A phenylalanine flanked by leucines and further phenylalanines sits at the middle of a hydrophobic helical surface on the target, a bacterial HTH arsR-type domain-containing protein. The starting design is an 85-residue minibinder that meets this surface with its second and third helices and the loop between them.

Target sequence: MTAVFKALSDDTRRQILKLLANGDMTAKEISENFTISKPAISKHLDILKEAGLVTGERTGMSVTYSLNASVLQTTLGAFLEFFDTNKSTGKEGNKNETI

Starting binder sequence: SIRAMEDLIALARETLRVLEAKGQRLFAYQMRRIIRFLEENLREMRRAARRPHATPAERRRRPSPEMMAEMAVTFSALRERVAAQ

Predicted starting complex, target first:
Amino acid sequence: MTAVFKALSDDTRRQILKLLANGDMTAKEISENFTISKPAISKHLDILKEAGLVTGERTGMSVTYSLNASVLQTTLGAFLEFFDTNKSTGKEGNKNETI
Amino acid sequence: SIRAMEDLIALARETLRVLEAKGQRLFAYQMRRIIRFLEENLREMRRAARRPHATPAERRRRPSPEMMAEMAVTFSALRERVAAQ
């Protein structure tokens, strides 16, 4: 759960996932939608891949990235677990103690 | 914000509709539960706005603005992928 949340904590990574929802893309194609460098986009893609949110498939000299549908279900489960922890939070809510 | 929660619930309901139309039973079950929690959060937000001096006995964790944005991206990605099936 935590790795997925941390991977989704960055606005650029969330936008990459929105792009991939419309079809598979190479890192070059993804980077054309942003002002940051292709190496920076590749680092974001590595983080998303390590969290299991995307998969990469090498085709020739490029890698094509896709959304990982099975991780979407795990991510929804993580959201549900967040809501379920309210009864195990203890007796006082210290805002600085939440994840 | 109340408006942000309302928008998120609307997106979640749109996503649920697509999941049900495509027979995605496990995703739909999870989405219905998430929507229930979001609506309870919205009701609590509205109640607190009407009675600011009421006891602060909030027992339900509220998602941060960052978490709500993550939900919106996830719901949108799920809806688009399932719609393309």

None of these binders has been made or assayed, and all structures and binding effects are computed. The central phenylalanine is target F79, which lies against binder I34, M67, M71, T74 and F75 in the starting model. Each change is made to the binder, in the best design so far.

The first design combines Q30F in helix 2 with V73E in helix 3, and the computed binding call is a loss. Binder Q30 originally hydrogen-bonds to the backbone of target Q73 and lies against target L76 and L80, while binder V73 touches target R14. The variant has no reliably modelled position on the target, so its contacts are unknown. Phenylalanine cannot supply the side-chain hydrogen bond, which may contribute, although the two changes are not separated.

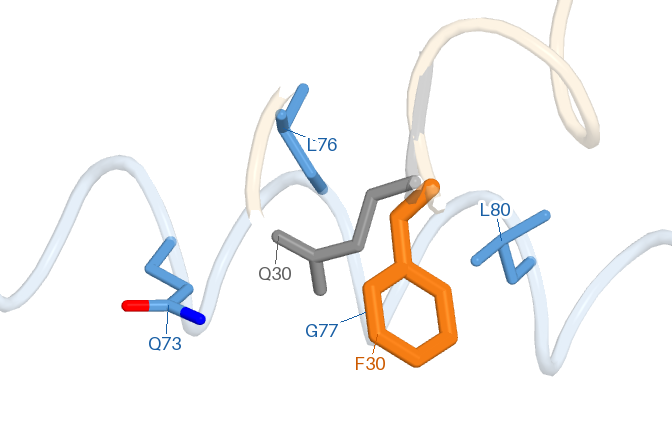
Q30F is overlaid on the earlier pose near target Q73, L76 and L80, with the old side chain gray, the new one orange and target residues blue. The close-ups each come from a single predicted structure, whose polar contacts are dashed; only those that persist from model to model count as bonds in the text.

The likely effect of M71E with E80Q, both in helix 3, is weaker predicted binding. Before the changes, binder M71 rests on target F79 and F83, and binder E80 on target A21. No dependable arrangement emerges afterward. Placing a carboxylate against two aromatic rings is a plausible cause, since the charge would give up water without gaining a partner.

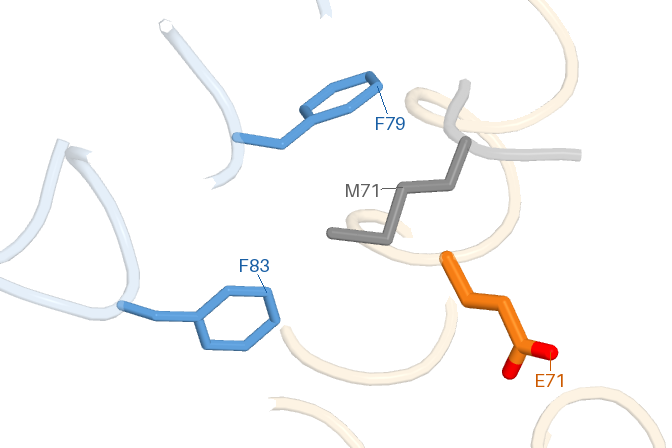
M71E is overlaid on the earlier pose beside target F79 and F83.

F27I with E70D, compared with the best design so far, is predicted to preserve affinity. In helix 2, binder F27 touches target L72, Q73 and L76, whereas isoleucine reaches only Q73. In helix 3, binder E70 lies against target F5 and L8, whereas aspartate forms a salt bridge with target R14. The new ion pair may offset the lost packing, or both effects may be small. Neither change is kept.

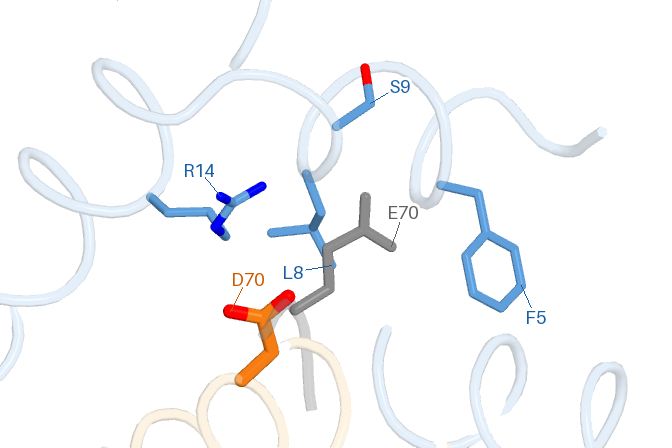
E70D is shown with target F5, L8, S9 and R14.

With M31S in helix 2 and R60E in the loop, the modelled complex seems more loosely bound. Binder M31 normally contacts target L76, and binder R60 has no consistent partner. The variant's placement is uncertain. A small, polar serine would probably cover the leucine poorly, but the charge reversal in the loop could also matter.

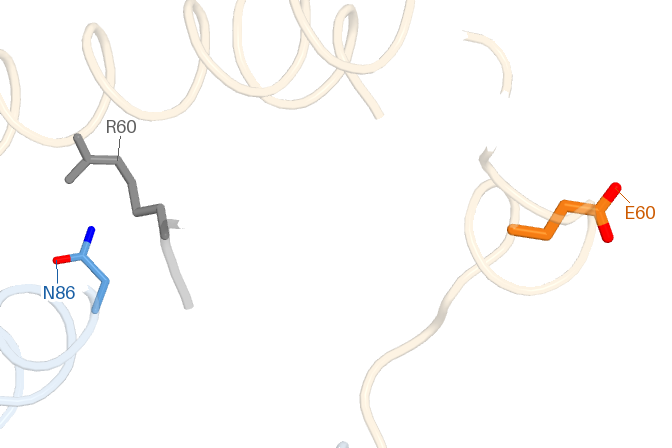
R60E is overlaid on the earlier pose near target N86.

The computed binding call for R62V in the loop with A69D in helix 3 is no change. Binder position 62 only grazes target F82, whether it holds arginine or valine. Binder A69 has no steady contact, and aspartate there just brushes target R14. Both positions appear peripheral, and the starting design is retained.

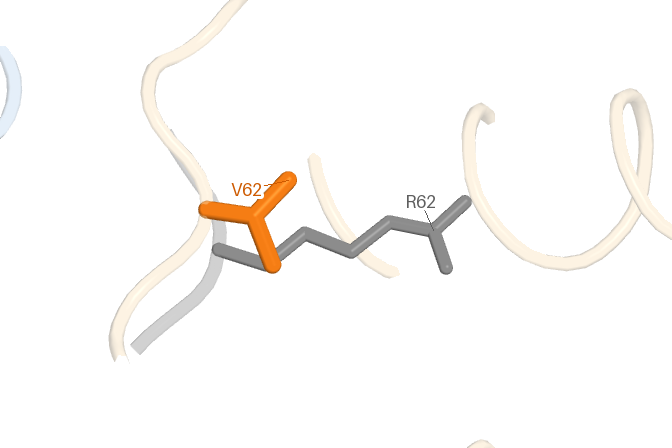
R62V is shown with no target residue near enough to be drawn.

The expected effect of Q30L, made alone in helix 2, is that binding gets weaker. Leucine might seem well suited to target L76 and L80, which the glutamine touches, yet the variant cannot be placed with confidence. Like phenylalanine, leucine lacks the amide that bonds to the backbone of target Q73. This suggests that a directional polar contact is worth more here than added hydrophobicity.

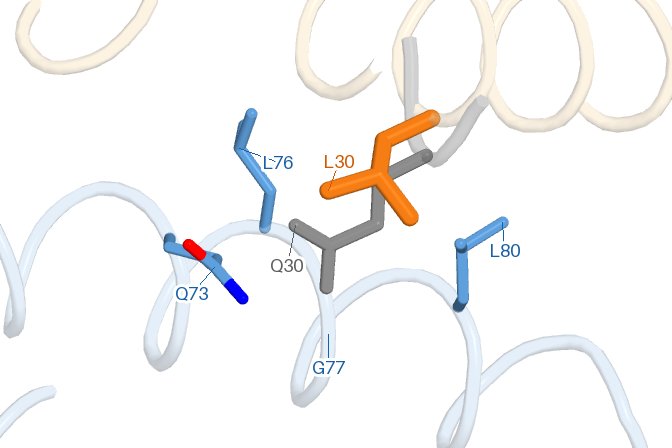
Q30L is shown with target Q73, L76, G77 and L80.

R60Y in the loop with E80K in helix 3 is predicted to reduce affinity relative to the best design so far. Binder R60 holds no steady contact beforehand, binder E80 touches target A21, and the variant's binding geometry is unresolved. These sparse contacts do not explain the loss.

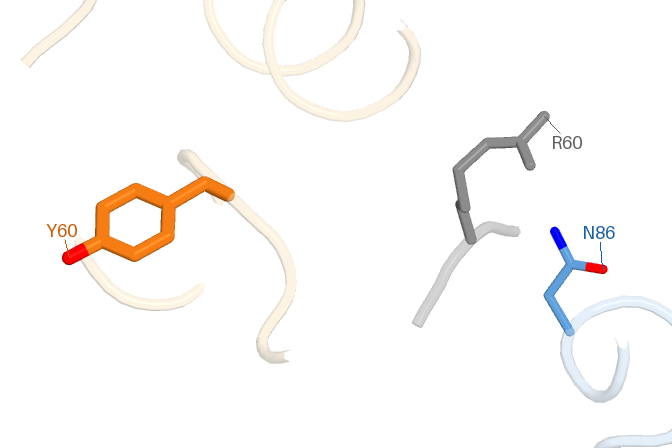
R60Y is overlaid on the earlier pose near target N86.

With R62L in the loop, the modelled complex seems just as tightly bound. Leucine skims target F82 as the arginine does, and the neighbouring binder P63 loses contact with target F83 at no evident cost. As with valine, a hydrophobic side chain here seems to find little surface to cover. The change is not carried forward.

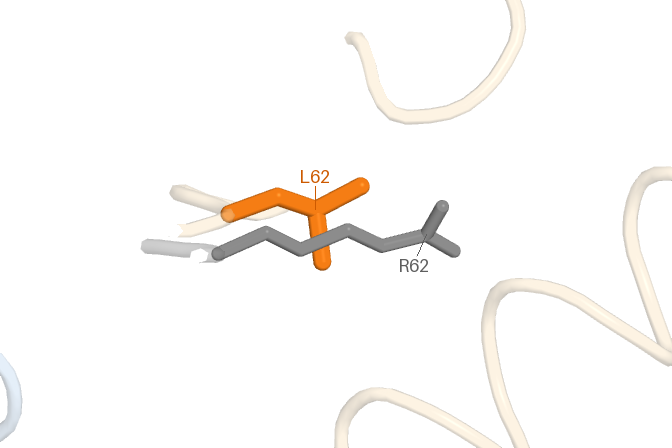
R62L is shown without target residues, as none lies close enough.

For F27Q in helix 2 with A77V in helix 3, the computed binding call is a loss. Binder F27 starts against target L72, Q73 and L76, while binder A77 makes only glancing contact with target A21 and L67. The new contacts cannot be assigned. A polar amide is probably a poor substitute for a ring beside leucines, although the added bulk of valine may share the blame.

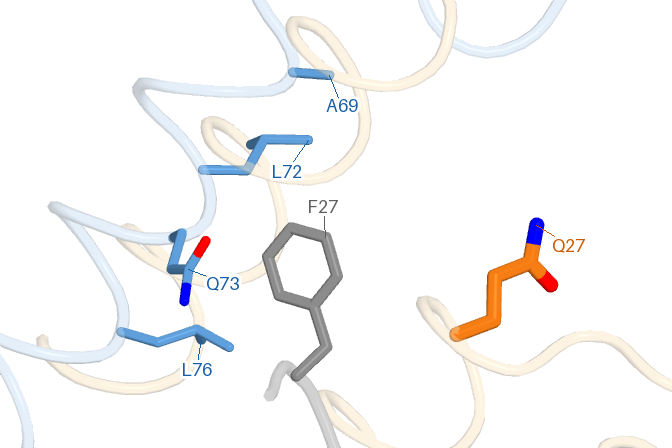
F27Q is overlaid on the earlier pose among target A69, L72, Q73 and L76.

The expected effect of E80K alone is that binding gets neither stronger nor weaker. Lysine at this helix 3 position rests on target A21 just as glutamate does, so charge appears unimportant to that contact. The earlier loss with R60Y and E80K therefore points to the tyrosine or to the combination. E80K is not kept.

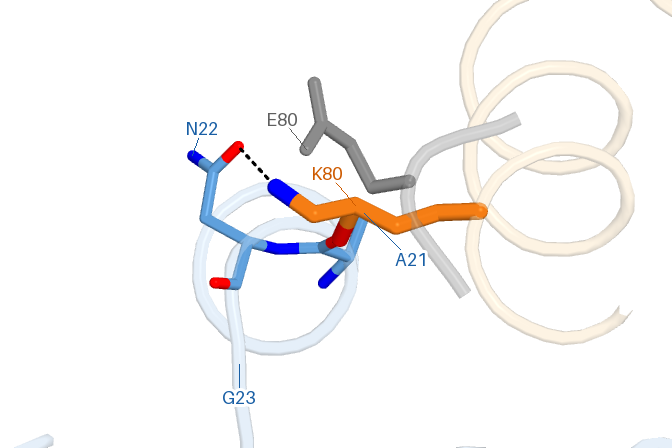
E80K is shown with target A21, N22 and G23.

F27K, compared with the best design so far, is predicted to reduce affinity. It removes the helix 2 ring that lies on target L72, Q73 and L76, and no trustworthy bound arrangement results. Because the change is made alone, the loss can be assigned to binder position 27. Set beside the tolerated isoleucine, it suggests that this patch favors a nonpolar side chain.

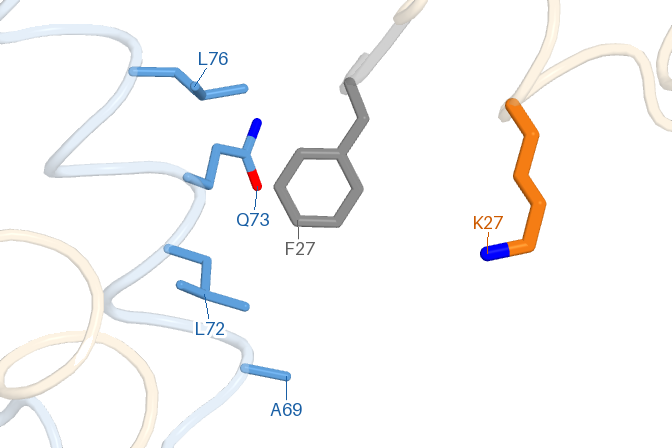
F27K is overlaid on the earlier pose among target A69, L72, Q73 and L76.

With L26Q and F37H, both in helix 2, the modelled complex seems more tightly bound. Binder L26 lies against target Q73, which the new glutamine scarcely reaches. Binder F37 touches target L80 and F83, and histidine retains only F83. Reduced contact does not explain a gain, though more polar side chains may suit partly exposed positions at the rim. Neither change can be credited separately, and both are carried forward in the new best design so far.

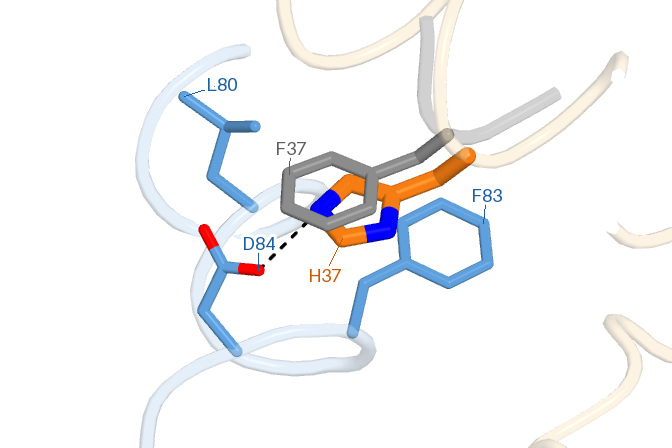
F37H is shown with target L80, F83 and D84.

The computed binding call for Q26Y with M31Q, both in helix 2, is a large loss. Beforehand, binder Q26 lightly touches target Q73 and binder M31 sits on target L76. Afterward the binder has no well-defined placement. As in the design containing M31S, a polar replacement for methionine accompanies a loss, consistent with a need for nonpolar cover at target L76. A contribution from the tyrosine cannot be excluded.

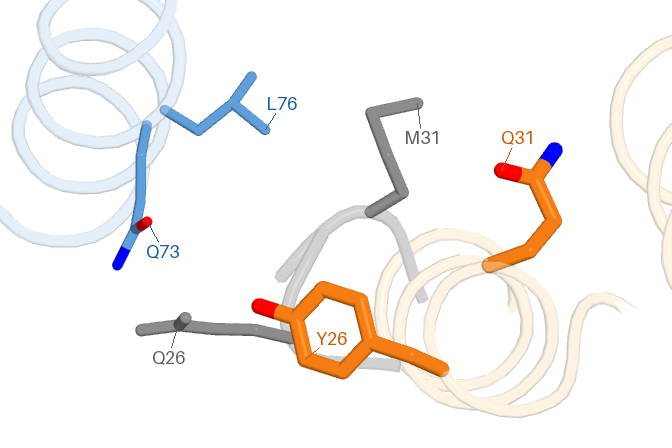
M31Q and Q26Y are overlaid on the earlier pose beside target Q73 and L76.

The likely effect of Q26T with F27A, adjacent in helix 2, is weaker predicted binding. In the best design so far, binder Q26 is marginal to the interface at target Q73, whereas binder F27 spans target A69, L72, Q73 and L76. The variant's model is too uncertain to show contacts. Alanine is nonpolar but probably too small to fill the ring's space, although the threonine may also play a part.

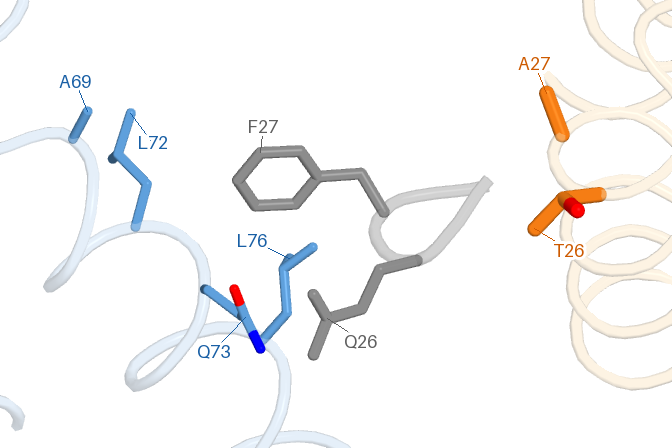
F27A and Q26T are overlaid on the earlier pose among target A69, L72, Q73 and L76.

R33E in helix 2, compared with the best design so far, is predicted to preserve affinity. Binder R33 lies along target L80 and forms a salt bridge with target D84. Glutamate keeps the first contact and loses the second. The bridge thus appears to add little, as is common for ion pairs exposed to water. The change is not kept.

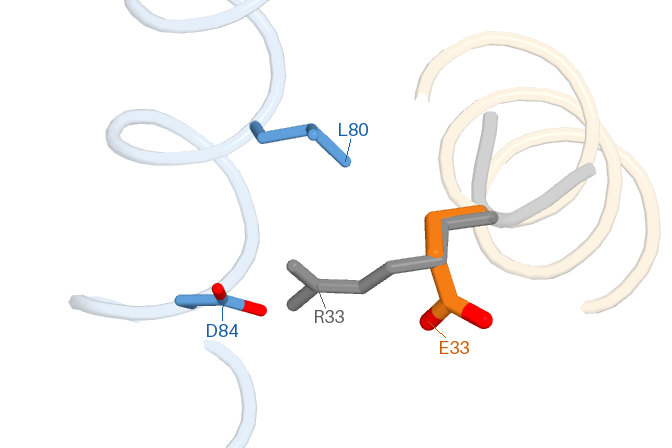
R33E is shown with target L80 and D84.

With R81I, near the end of helix 3, the modelled complex seems far more tightly bound. In the preceding best design, binder R81 only brushes target A21 and L67, whereas isoleucine settles against target L17. Contacts also shift along the helix. Binder V73 and A77 gain target L8 as binder E70 leaves it, and binder V73 gives up its packing against target R14, which now forms a salt bridge with binder E80. A compact, branched hydrocarbon plausibly suits this leucine surface better than a long charged chain and lets the helix seat more favorably. R81I is carried forward with L26Q and F37H.

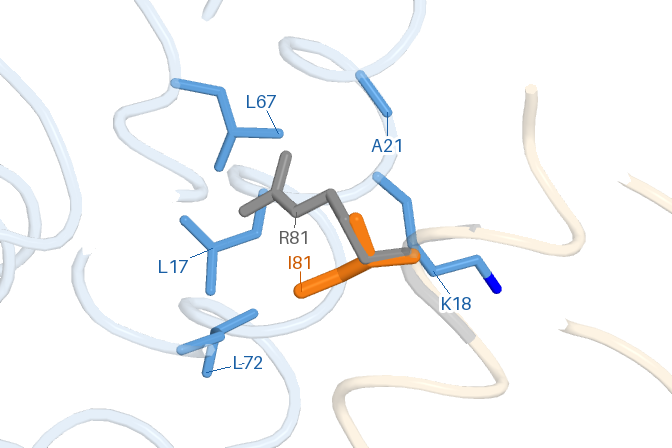
R81I is shown near target L17, K18, A21, L67 and L72, with the old binder overlaid on the new pose.

The computed binding call for R60T in the loop is no change. Binder R60 at this stage grazes target N86, and threonine instead lies against target F83. The added contact brings no evident benefit, perhaps because loop contacts are easily rearranged, and the arginine is retained.

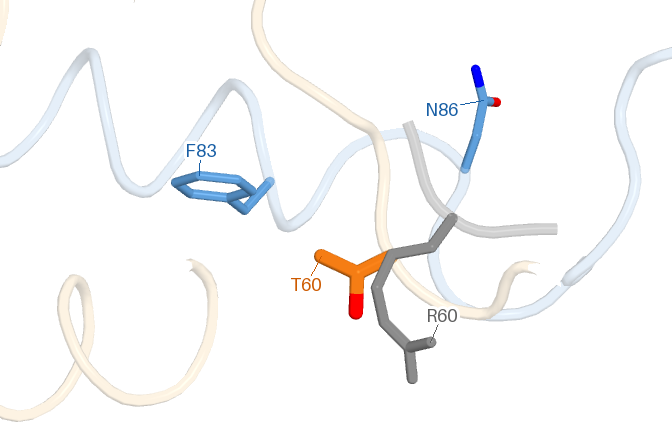
R60T is shown with target F83 and N86.

The expected effect of F27M in helix 2 with T74I in helix 3 is that binding gets neither stronger nor weaker. Methionine keeps the ring's contacts with target L72, Q73 and L76 but loses target A69. Binder T74 touches target F79, and isoleucine adds target V4, F5 and T75, while binder L78 gains target L72 and L76. Methionine appears to be a workable nonpolar substitute, though a small cost could be masked by the broader packing elsewhere. Neither change is kept.

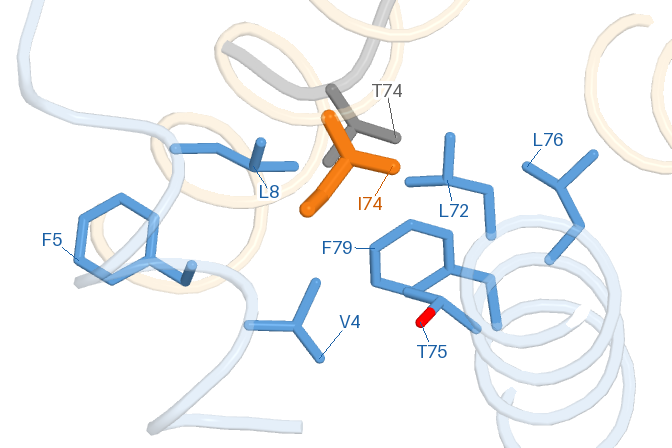
T74I is shown among target V4, F5, T75 and F79.

The best design overall carries L26Q, F37H and R81I. It is predicted to bind far better than the starting design, and its interface is modelled with confidence.

Final binder sequence: SIRAMEDLIALARETLRVLEAKGQRQFAYQMRRIIRHLEENLREMRRAARRPHATPAERRRRPSPEMMAEMAVTFSALREIVAAQ

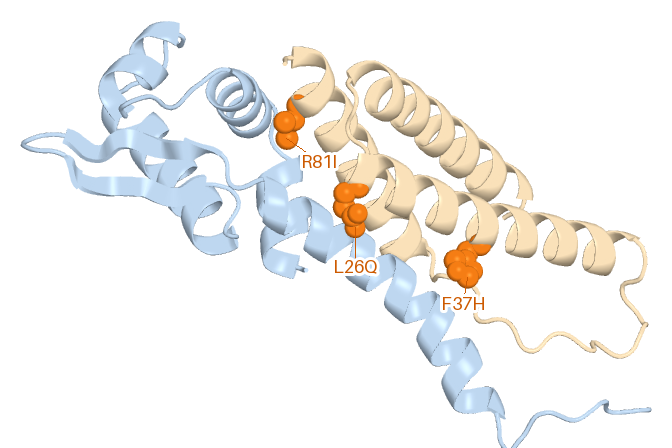
The whole final complex shows the target in pale blue and the binder in pale orange, with the L26Q, F37H and R81I side chains as orange spheres.

The predictions favor a binder that covers target L76, F79, L80 and F83 with nonpolar side chains, here supplied mainly by binder F27, M31, I34, L38, M71 and F75. Binder position 27 appears to need a sizeable hydrophobic residue, with isoleucine and methionine tolerated in paired changes. Methionine is favored at binder positions 31 and 71, also on paired evidence, while the roles of binder I34, L38 and F75 rest on modelled contacts alone. Binder position 30 favors glutamine, probably for its hydrogen bond to the backbone of target Q73.

The clearest predicted gain comes from a branched hydrophobic residue at binder position 81, facing target L17. Glutamine and histidine at binder positions 26 and 37 are favored as a pair. Binder positions 33 and 62 accept the changes tried, and position 80 accepts lysine, although that result precedes its salt bridge with target R14. The predictions argue against polar, charged or very small residues at binder positions 27, 31 and 71, against hydrophobic replacements for binder Q30 and, less certainly, against tyrosine at binder position 60.